# Editing a minibinder against a head-tail joining protein

The starting design was a helical minibinder of 79 residues that laid its first and third helices against a head-tail joining protein from Oceanospirillales. All structures here were modeled, and every effect on binding is a prediction drawn from them, not a measurement.

Target sequence: MTDPFDELDQAVLTAFGQVFEWRADNAAPAPLQGVLRRNVQAAGAFDAVMQTYTELAIPNTFTLQRNDQISKGGERWRVDRKLKDDGSLAKWSLHADRS

Starting design: SSEEEEKEILKAYKKIEKIYKKIAKILKKLGGKELAKEAEENEKKIKKARKKFEKTGDRKEGEDIPENDMDFKLKVKNQ

Backbone model:
Amino acid sequence: MTDPFDELDQAVLTAFGQVFEWRADNAAPAPLQGVLRRNVQAAGAFDAVMQTYTELAIPNTFTLQRNDQISKGGERWRVDRKLKDDGSLAKWSLHADRS
Amino acid sequence: SSEEEEKEILKAYKKIEKIYKKIAKILKKLGGKELAKEAEENEKKIKKARKKFEKTGDRKEGEDIPENDMDFKLKVKNQ
């Protein structure tokens, strides 16, 4: 493997990744390593309504479902949708889960 | 374990810097000067983030740090 982006993705997961608990509906919890970004502003948002969301970047070998739960350290999110897949990593939007 | 964890993070920062530098060199050879400049900018942003981590121990969240720059990666791969 000589693709420098594969090396980059691995280094990024090592440096910036955290391990979350992922729970699909009716499934046992599983660990999931990913890079979380909070307070991401939605593209094209109007001045009167500013919306932010949380992004989670994970290997694209994982397929999440809408409303799956992601948690870490007392914080919880629900999976919204896949935003982007670059052939190695995929970004997903998450919504804070107010219980 | 905290000290070893910090060393591993620093190694990864330095590796990311080197990889962006390698990408910039490849892009220059292929005539992609604007994309090469983006790779160099990403290297500089990572180096800045590394130096802040060396001083504070904190990684920044929510900032435009290119450690997860899928848009740049896709632009390069579509060339």

Target residues are always labeled as such; all others belong to the binder. On helix 1, Ala12, Tyr13, Ile16, Ile19, Tyr20 and Ile23 covered a largely nonpolar helical face running from target Pro4 to target Phe16. On helix 3, Phe72 and Val76 met target Phe5, while Met70 lay across target Lys84, Asp86, Leu89, Ala90 and Lys91. Salt bridges accompanied this packing, including those from Lys73 to target Asp9 and Asp86.

Each round edited the best design so far, called the parent sequence, and was judged against it.

## Round 1: p.Ile23Trp/p.Met70Leu

The pair p.Ile23Trp/p.Met70Leu was expected to hurt and was dropped. On helix 1, bulky Trp23 kept target Phe5 but traded target Pro4 for target Leu8. On helix 3, Leu70 lost methionine's contacts with target Lys84 and Ala90. A branched side chain may follow that surface less well than a long, flexible one, though either edit could have been responsible.

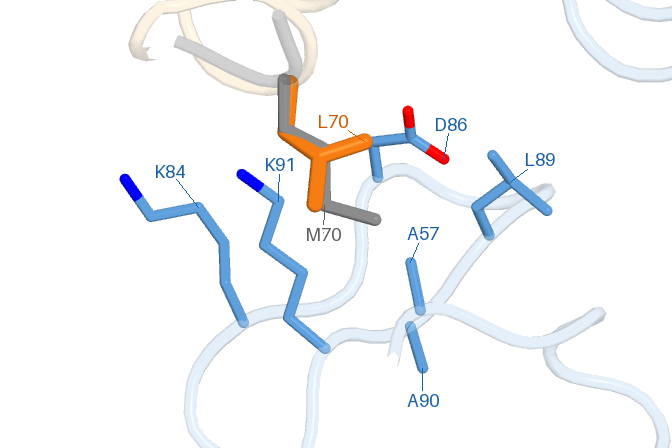
The p.Met70Leu edit near target Lys84, Asp86, Leu89, Ala90 and Lys91, with the old side chain gray, the new one orange and target residues blue. Here and below, any dashes link polar atoms that lie close in one sampled model; the text counts only contacts that most of the models share.

## Round 2: p.Tyr13His/p.Ile23Leu/p.Phe72Met

With p.Tyr13His/p.Ile23Leu/p.Phe72Met, the design was about as likely to bind, by the model, and the parent sequence stayed. His13 retained target Phe16 and added target Ala15. Leu23 let go of target Pro4, but both it and Met72 still met target Phe5. These sites seemed to tolerate broadly similar side chains.

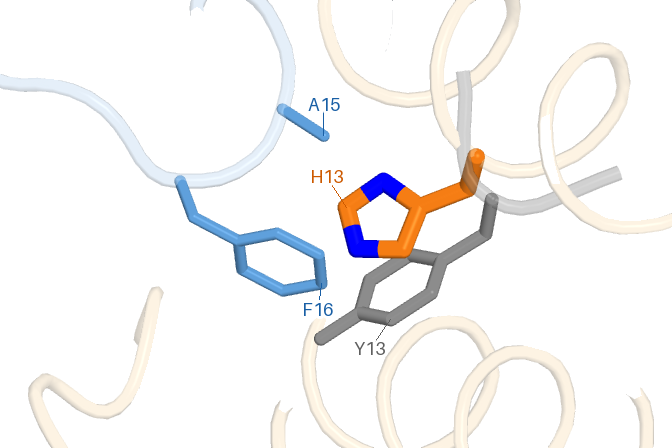
The p.Tyr13His edit beside target Ala15 and Phe16.

## Round 3: p.Ile16Asp

The single edit p.Ile16Asp was expected to give a far weaker binder and was discarded. Ile16 had nestled among target Leu8, Ala11 and Val12, in the middle of the helix 1 interface. The variant could not be placed reliably on the target, so its contacts were unknown. Burying a carboxylate among nonpolar groups strips away its water without supplying a partner, a likely cause here.

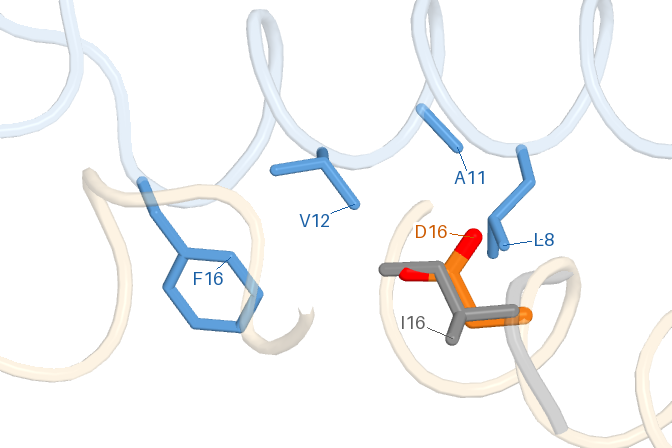
The p.Ile16Asp variant laid onto the parent sequence's pose, with target Leu8, Ala11, Val12 and Phe16.

## Round 4: p.Ile19Val/p.Tyr20Asn

By the model, p.Ile19Val/p.Tyr20Asn made binding less likely, and neither edit was kept. Val19 still reached target Pro4, Glu7 and Leu8, whereas Asn20 only grazed target Leu8, where the tyrosine had rested. Smaller side chains probably covered this patch less fully, although the two effects were not separated.

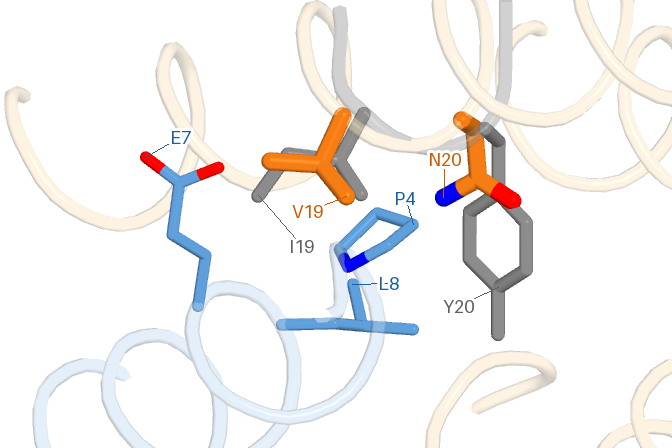
The p.Ile19Val/p.Tyr20Asn edits facing target Pro4, Glu7 and Leu8.

## Round 5: p.Met70Glu/p.Lys73Tyr/p.Leu74Glu

The combination p.Met70Glu/p.Lys73Tyr/p.Leu74Glu was expected to hurt badly and was rejected. No trustworthy placement emerged for it. All three original helix 3 residues had touched target Asp86, and Lys73 had formed salt bridges with it and target Asp9. Removing that positive charge while adding two glutamates plausibly turned attraction into repulsion.

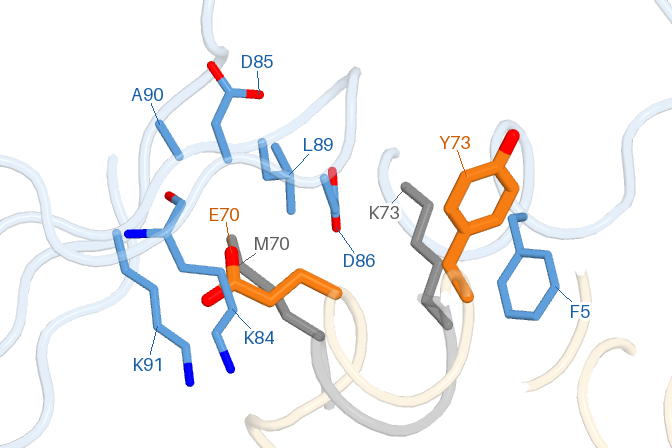
The p.Met70Glu/p.Lys73Tyr edits laid onto the parent sequence's pose, near target Phe5, Lys84, Asp86, Leu89 and Lys91.

## Round 6: p.Pro66Met

The edit p.Pro66Met was expected to help, and it entered the parent sequence. Pro66, in helix 3, had made no lasting contact with the target. Met66 reached into a hydrophobic patch formed by target Val12, Leu13, Val35, Ala57 and Leu89, where the target's helix meets its strands. Filling that space probably outweighed the loss of salt bridges from Glu61 and Lys77. Replacing proline, which lacks a backbone hydrogen-bond donor, may also have steadied the binder's helix.

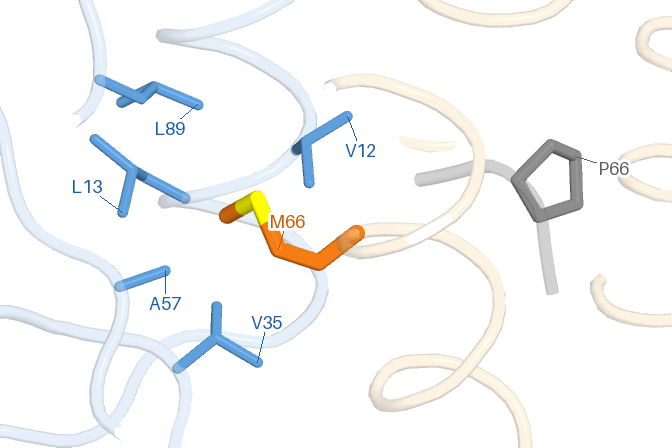
The p.Pro66Met edit among target Val12, Leu13, Val35, Ala57 and Leu89, with the old binder laid onto the new pose.

## Round 7: p.Ile9Met/p.Ile16Val/p.Leu74Arg

A weaker binder was expected from p.Ile9Met/p.Ile16Val/p.Leu74Arg, so the parent sequence stood. Met9, like the isoleucine, only skimmed target Thr14 and Ala15. Val16 fell short of target Leu8, and Arg74 gave up leucine's contacts with target Lys84 and Asp86. Either loss of packing could have contributed.

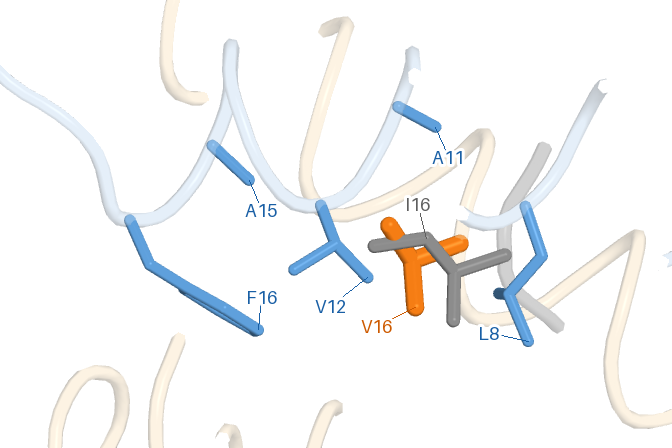
The p.Ile16Val edit with target Leu8, Ala11, Val12, Ala15 and Phe16.

## Round 8: p.Gly62Val

The p.Gly62Val variant was less likely to bind, by the model, and was set aside. Gly62, on helix 3, had lain just within reach of target Phe16 and Val35. Valine pressed against target Phe16, but Met66 lost target Leu13 and Ala12 lost target Thr14. The added bulk may have nudged the surfaces apart.

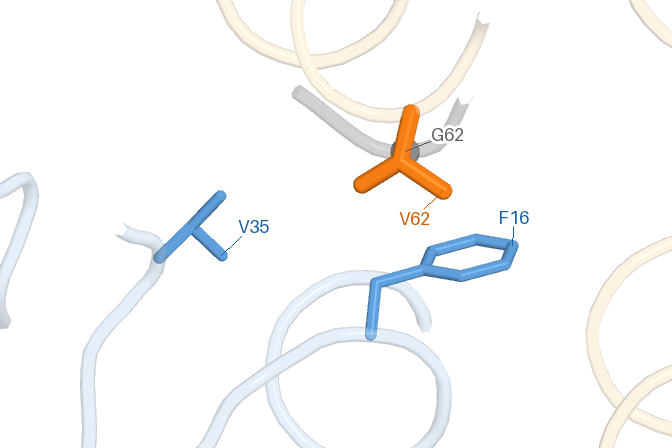
The p.Gly62Val edit next to target Phe16 and Val35.

## Round 9: p.Ile16Val

On its own, p.Ile16Val was expected to hurt and was not kept. Val16 touched target Leu8, Ala11 and Val12, as isoleucine had, yet Met66 slipped from target Leu13 and Ala57. Removing a single carbon apparently loosened the shared core, which suggests that this edit also contributed in round 7.

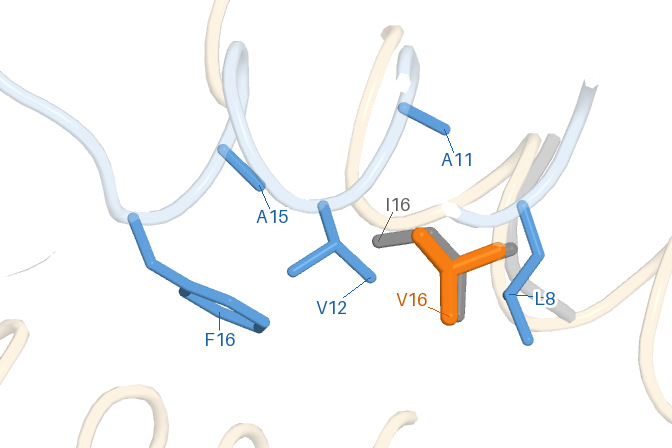
The lone p.Ile16Val edit facing target Leu8, Ala11 and Val12.

## Round 10: p.Ala12Gly/p.Tyr20Phe

The design carrying p.Ala12Gly/p.Tyr20Phe was expected to be a weaker binder and was dropped. Ala12 had rested on target Thr14 and Ala15, while glycine merely brushed the latter. Phe20 preserved tyrosine's contact with target Leu8. Glycine's missing methyl group and poor helix propensity offer one explanation, but loss of the tyrosine hydroxyl could not be excluded.

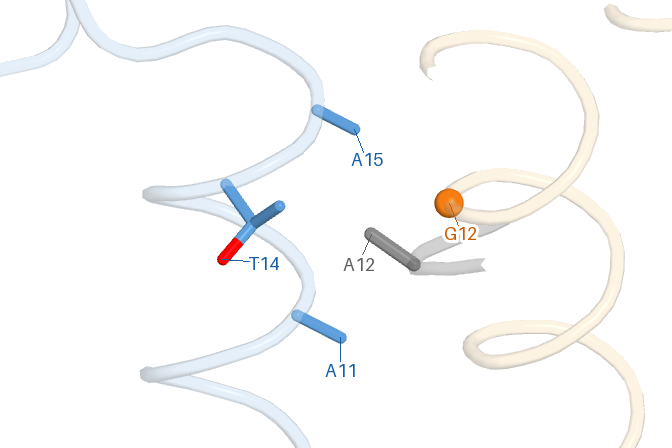
The p.Ala12Gly edit beside target Ala11, Thr14 and Ala15.

## Round 11: p.Ala12Trp

With p.Ala12Trp, binding became less likely, by the model, and alanine stayed. Trp12 kept target Thr14 and Ala15 and added target Ala11, which Lys15 then ceased to touch. Glu63 also lost target Arg37. The contacts gave no clear cause, though the large ring may have crowded a site suited to a methyl group.

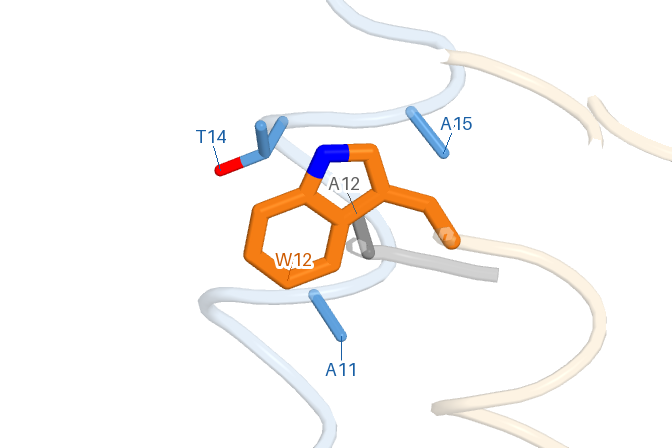
The p.Ala12Trp edit beside target Ala11, Thr14 and Ala15.

## Round 12: p.Phe72Lys/p.Lys73Tyr

A much weaker binder was expected from p.Phe72Lys/p.Lys73Tyr, and both edits were discarded. The binder shifted on the target, and Lys72 abandoned phenylalanine's contact with target Phe5. Tyr73 still met that ring but lost the salt bridges to target Asp9 and Asp86 and a hydrogen bond to target Ser88. Helix 3 thus gave up nonpolar cover and charge pairing together, which may explain the size of the effect.

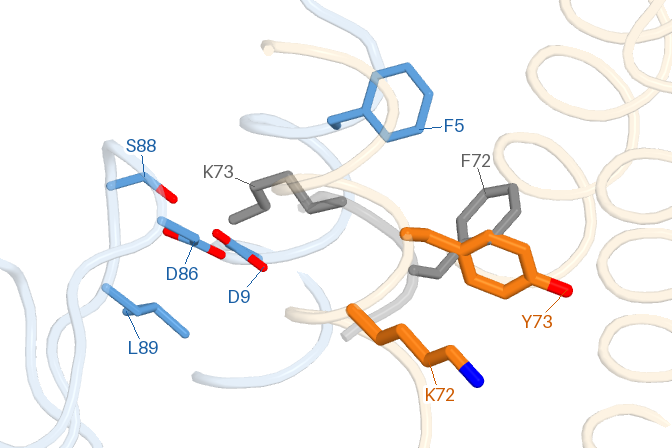
The p.Phe72Lys/p.Lys73Tyr edits near target Phe5, Asp9, Asp86 and Ser88.

## Round 13: p.Ile26Val/p.Gly62Phe

Together, p.Ile26Val/p.Gly62Phe were expected to hurt, leaving the parent sequence unchanged. On helix 1, Val26 lost a marginal contact with target Pro4. Phe62 reached target Val12 and Phe16, but Ile65 lost target Phe16 and Met66 lost target Leu13. As in round 8, a side chain at position 62 seemed to compete with its neighbors, though here it was not tested alone.

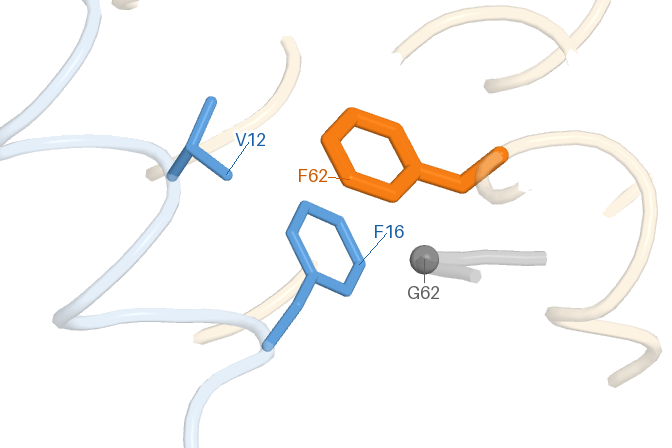
The p.Gly62Phe edit with target Val12 and Phe16.

## Round 14: p.Lys15Tyr

By the model, p.Lys15Tyr left the design less likely to bind, so it was not adopted. Lys15 had leaned on target Ala11 from helix 1, whereas tyrosine made only glancing contact with target Glu7 and Ala11. A flexible, positive side chain may suit this acidic edge better than a rigid ring.

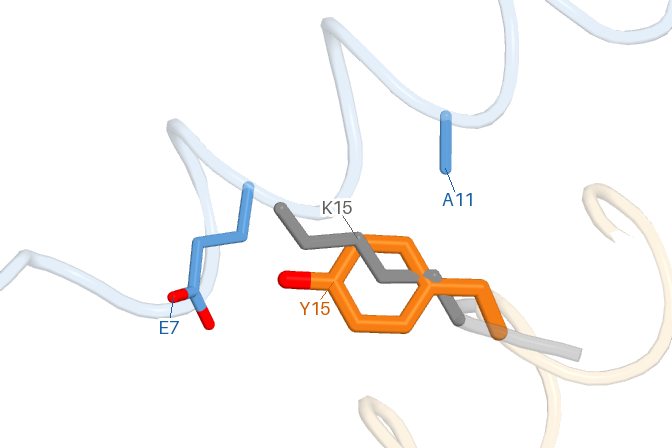
The p.Lys15Tyr edit near target Glu7 and Ala11.

## Round 15: p.Ala49Ser/p.Asp69Arg

The pair p.Ala49Ser/p.Asp69Arg was expected to give a stronger binder, and both edits were carried forward. On helix 3, Asp69 had touched target Leu8 while holding its negative charge close to target Asp9. Arg69 formed salt bridges with target Asp9 and Asp86 and stretched along target Leu8, Val12 and Leu89. Ser49, on helix 2, gained only a faint contact with target Phe16. Turning repulsion into attraction was a plausible explanation, but neither edit was isolated.

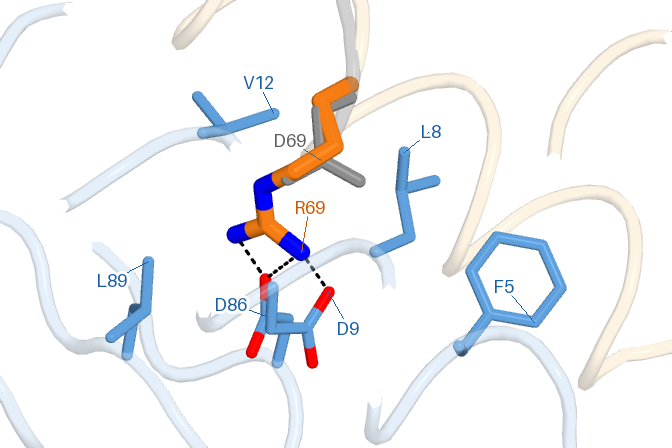
The p.Asp69Arg edit among target Leu8, Asp9, Val12, Asp86 and Leu89.

## Round 16: p.Glu63Lys/p.Glu67Gln

The helix 3 edits p.Glu63Lys/p.Glu67Gln were expected to hurt and were dropped. Glu63 had lain against target Leu36 and Arg37; lysine instead touched target Phe16 and hydrogen-bonded to the backbone of target Leu36. Gln67 stayed on target Arg37 but lost glutamate's salt bridges to target Lys84 and Lys91. Removing both acids probably matched this basic region poorly.

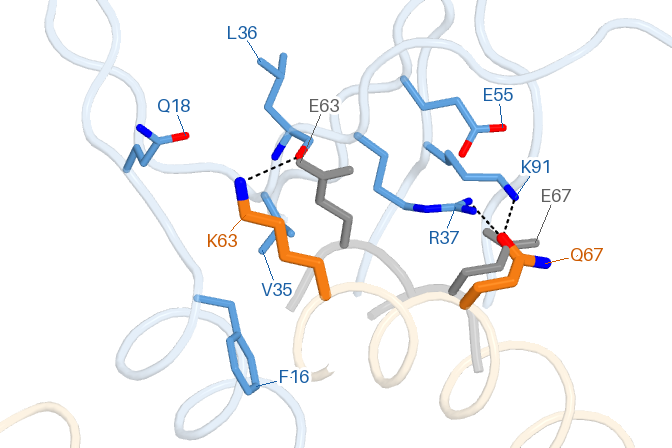
The p.Glu63Lys/p.Glu67Gln edits with target Phe16, Leu36, Arg37, Glu55 and Lys91.

## Round 17: p.Arg59Glu/p.Glu67Asp/p.Arg69Lys

With p.Arg59Glu/p.Glu67Asp/p.Arg69Lys, the design was more likely to bind, by the model, and became the parent sequence. Asp67 kept the salt bridge to target Lys91 and paired with target Arg37 in place of target Lys84, though it remained near the like charge of target Glu55. Lys69 covered less surface than arginine but still bridged target Asp9 and Asp86. Glu59 gave up a hydrogen bond to the backbone of target Ala15.

Elsewhere, Lys22 paired with target Glu7, Glu63 hydrogen-bonded to the backbone of target Arg38, and Ile65 reached target Val12. Better overall charge matching may explain the gain, which could not be assigned to one edit.

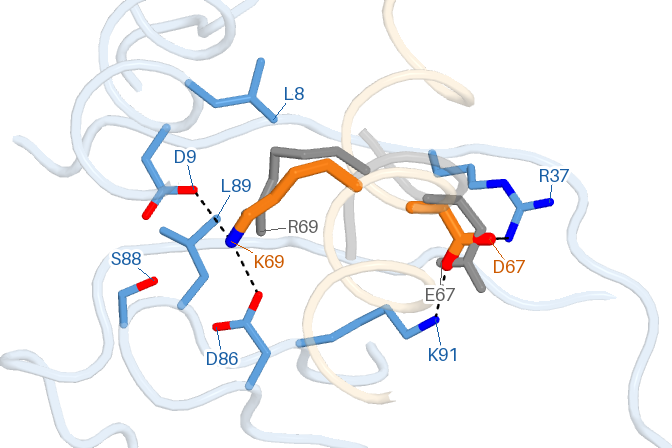
The p.Glu67Asp/p.Arg69Lys edits near target Leu8, Asp9, Arg37, Asp86 and Lys91.

## Round 18: p.Tyr13Met/p.Glu63Lys/p.Lys73Arg

The set p.Tyr13Met/p.Glu63Lys/p.Lys73Arg was expected to make little difference, and the parent sequence was retained. Met13 still met target Phe16, and Arg73 reproduced lysine's contacts with target Phe5, Asp86 and Ser88. Lys63 stayed on target Leu36 and Arg37 but lost the salt bridge and hydrogen bond to target Arg38. Those links were perhaps dispensable, or offset by gains such as Met66 returning to target Ala57.

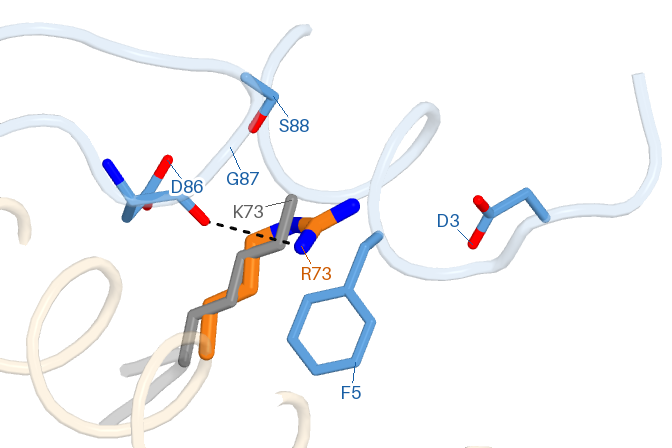
The p.Lys73Arg edit with target Phe5, Asp86 and Ser88.

## The final design and what the target favors

The best design came from round 17 and was expected to be a far stronger binder than the start, with a confidently modeled interface. Relative to the starting design, it carried p.Ala49Ser/p.Arg59Glu/p.Pro66Met/p.Glu67Asp/p.Asp69Lys.

Final design: SSEEEEKEILKAYKKIEKIYKKIAKILKKLGGKELAKEAEENEKKIKKSRKKFEKTGDEKEGEDIMDNKMDFKLKVKNQ

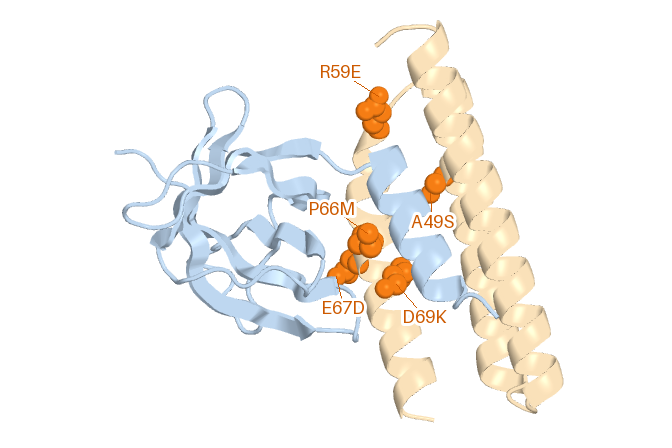
The whole final complex, with the target pale blue, the binder pale orange and side chains that differ from the start as orange spheres.

The predictions favored a closely fitted hydrophobic core. Ile16 against target Leu8, Ala11 and Val12, and Met66 between the target's helix and strands, had the clearest support because each was tested alone. Combined edits also suggested keeping substantial side chains at positions 19 and 20, methionine at 70, and a nonpolar residue at 72 over target Phe5.

Around that core, they favored complementary charge: lysine or arginine at 69 and 73 near target Asp9 and Asp86, and an acid at 67 facing target Arg37 and Lys91. Position 13 appeared tolerant, while Ala12, Lys15 and Gly62 were best left alone. The changes to avoid, by the model, were a charge or a shorter side chain at 16, bulk at 12 or 62, and acids or the loss of positive charge beside target Asp86.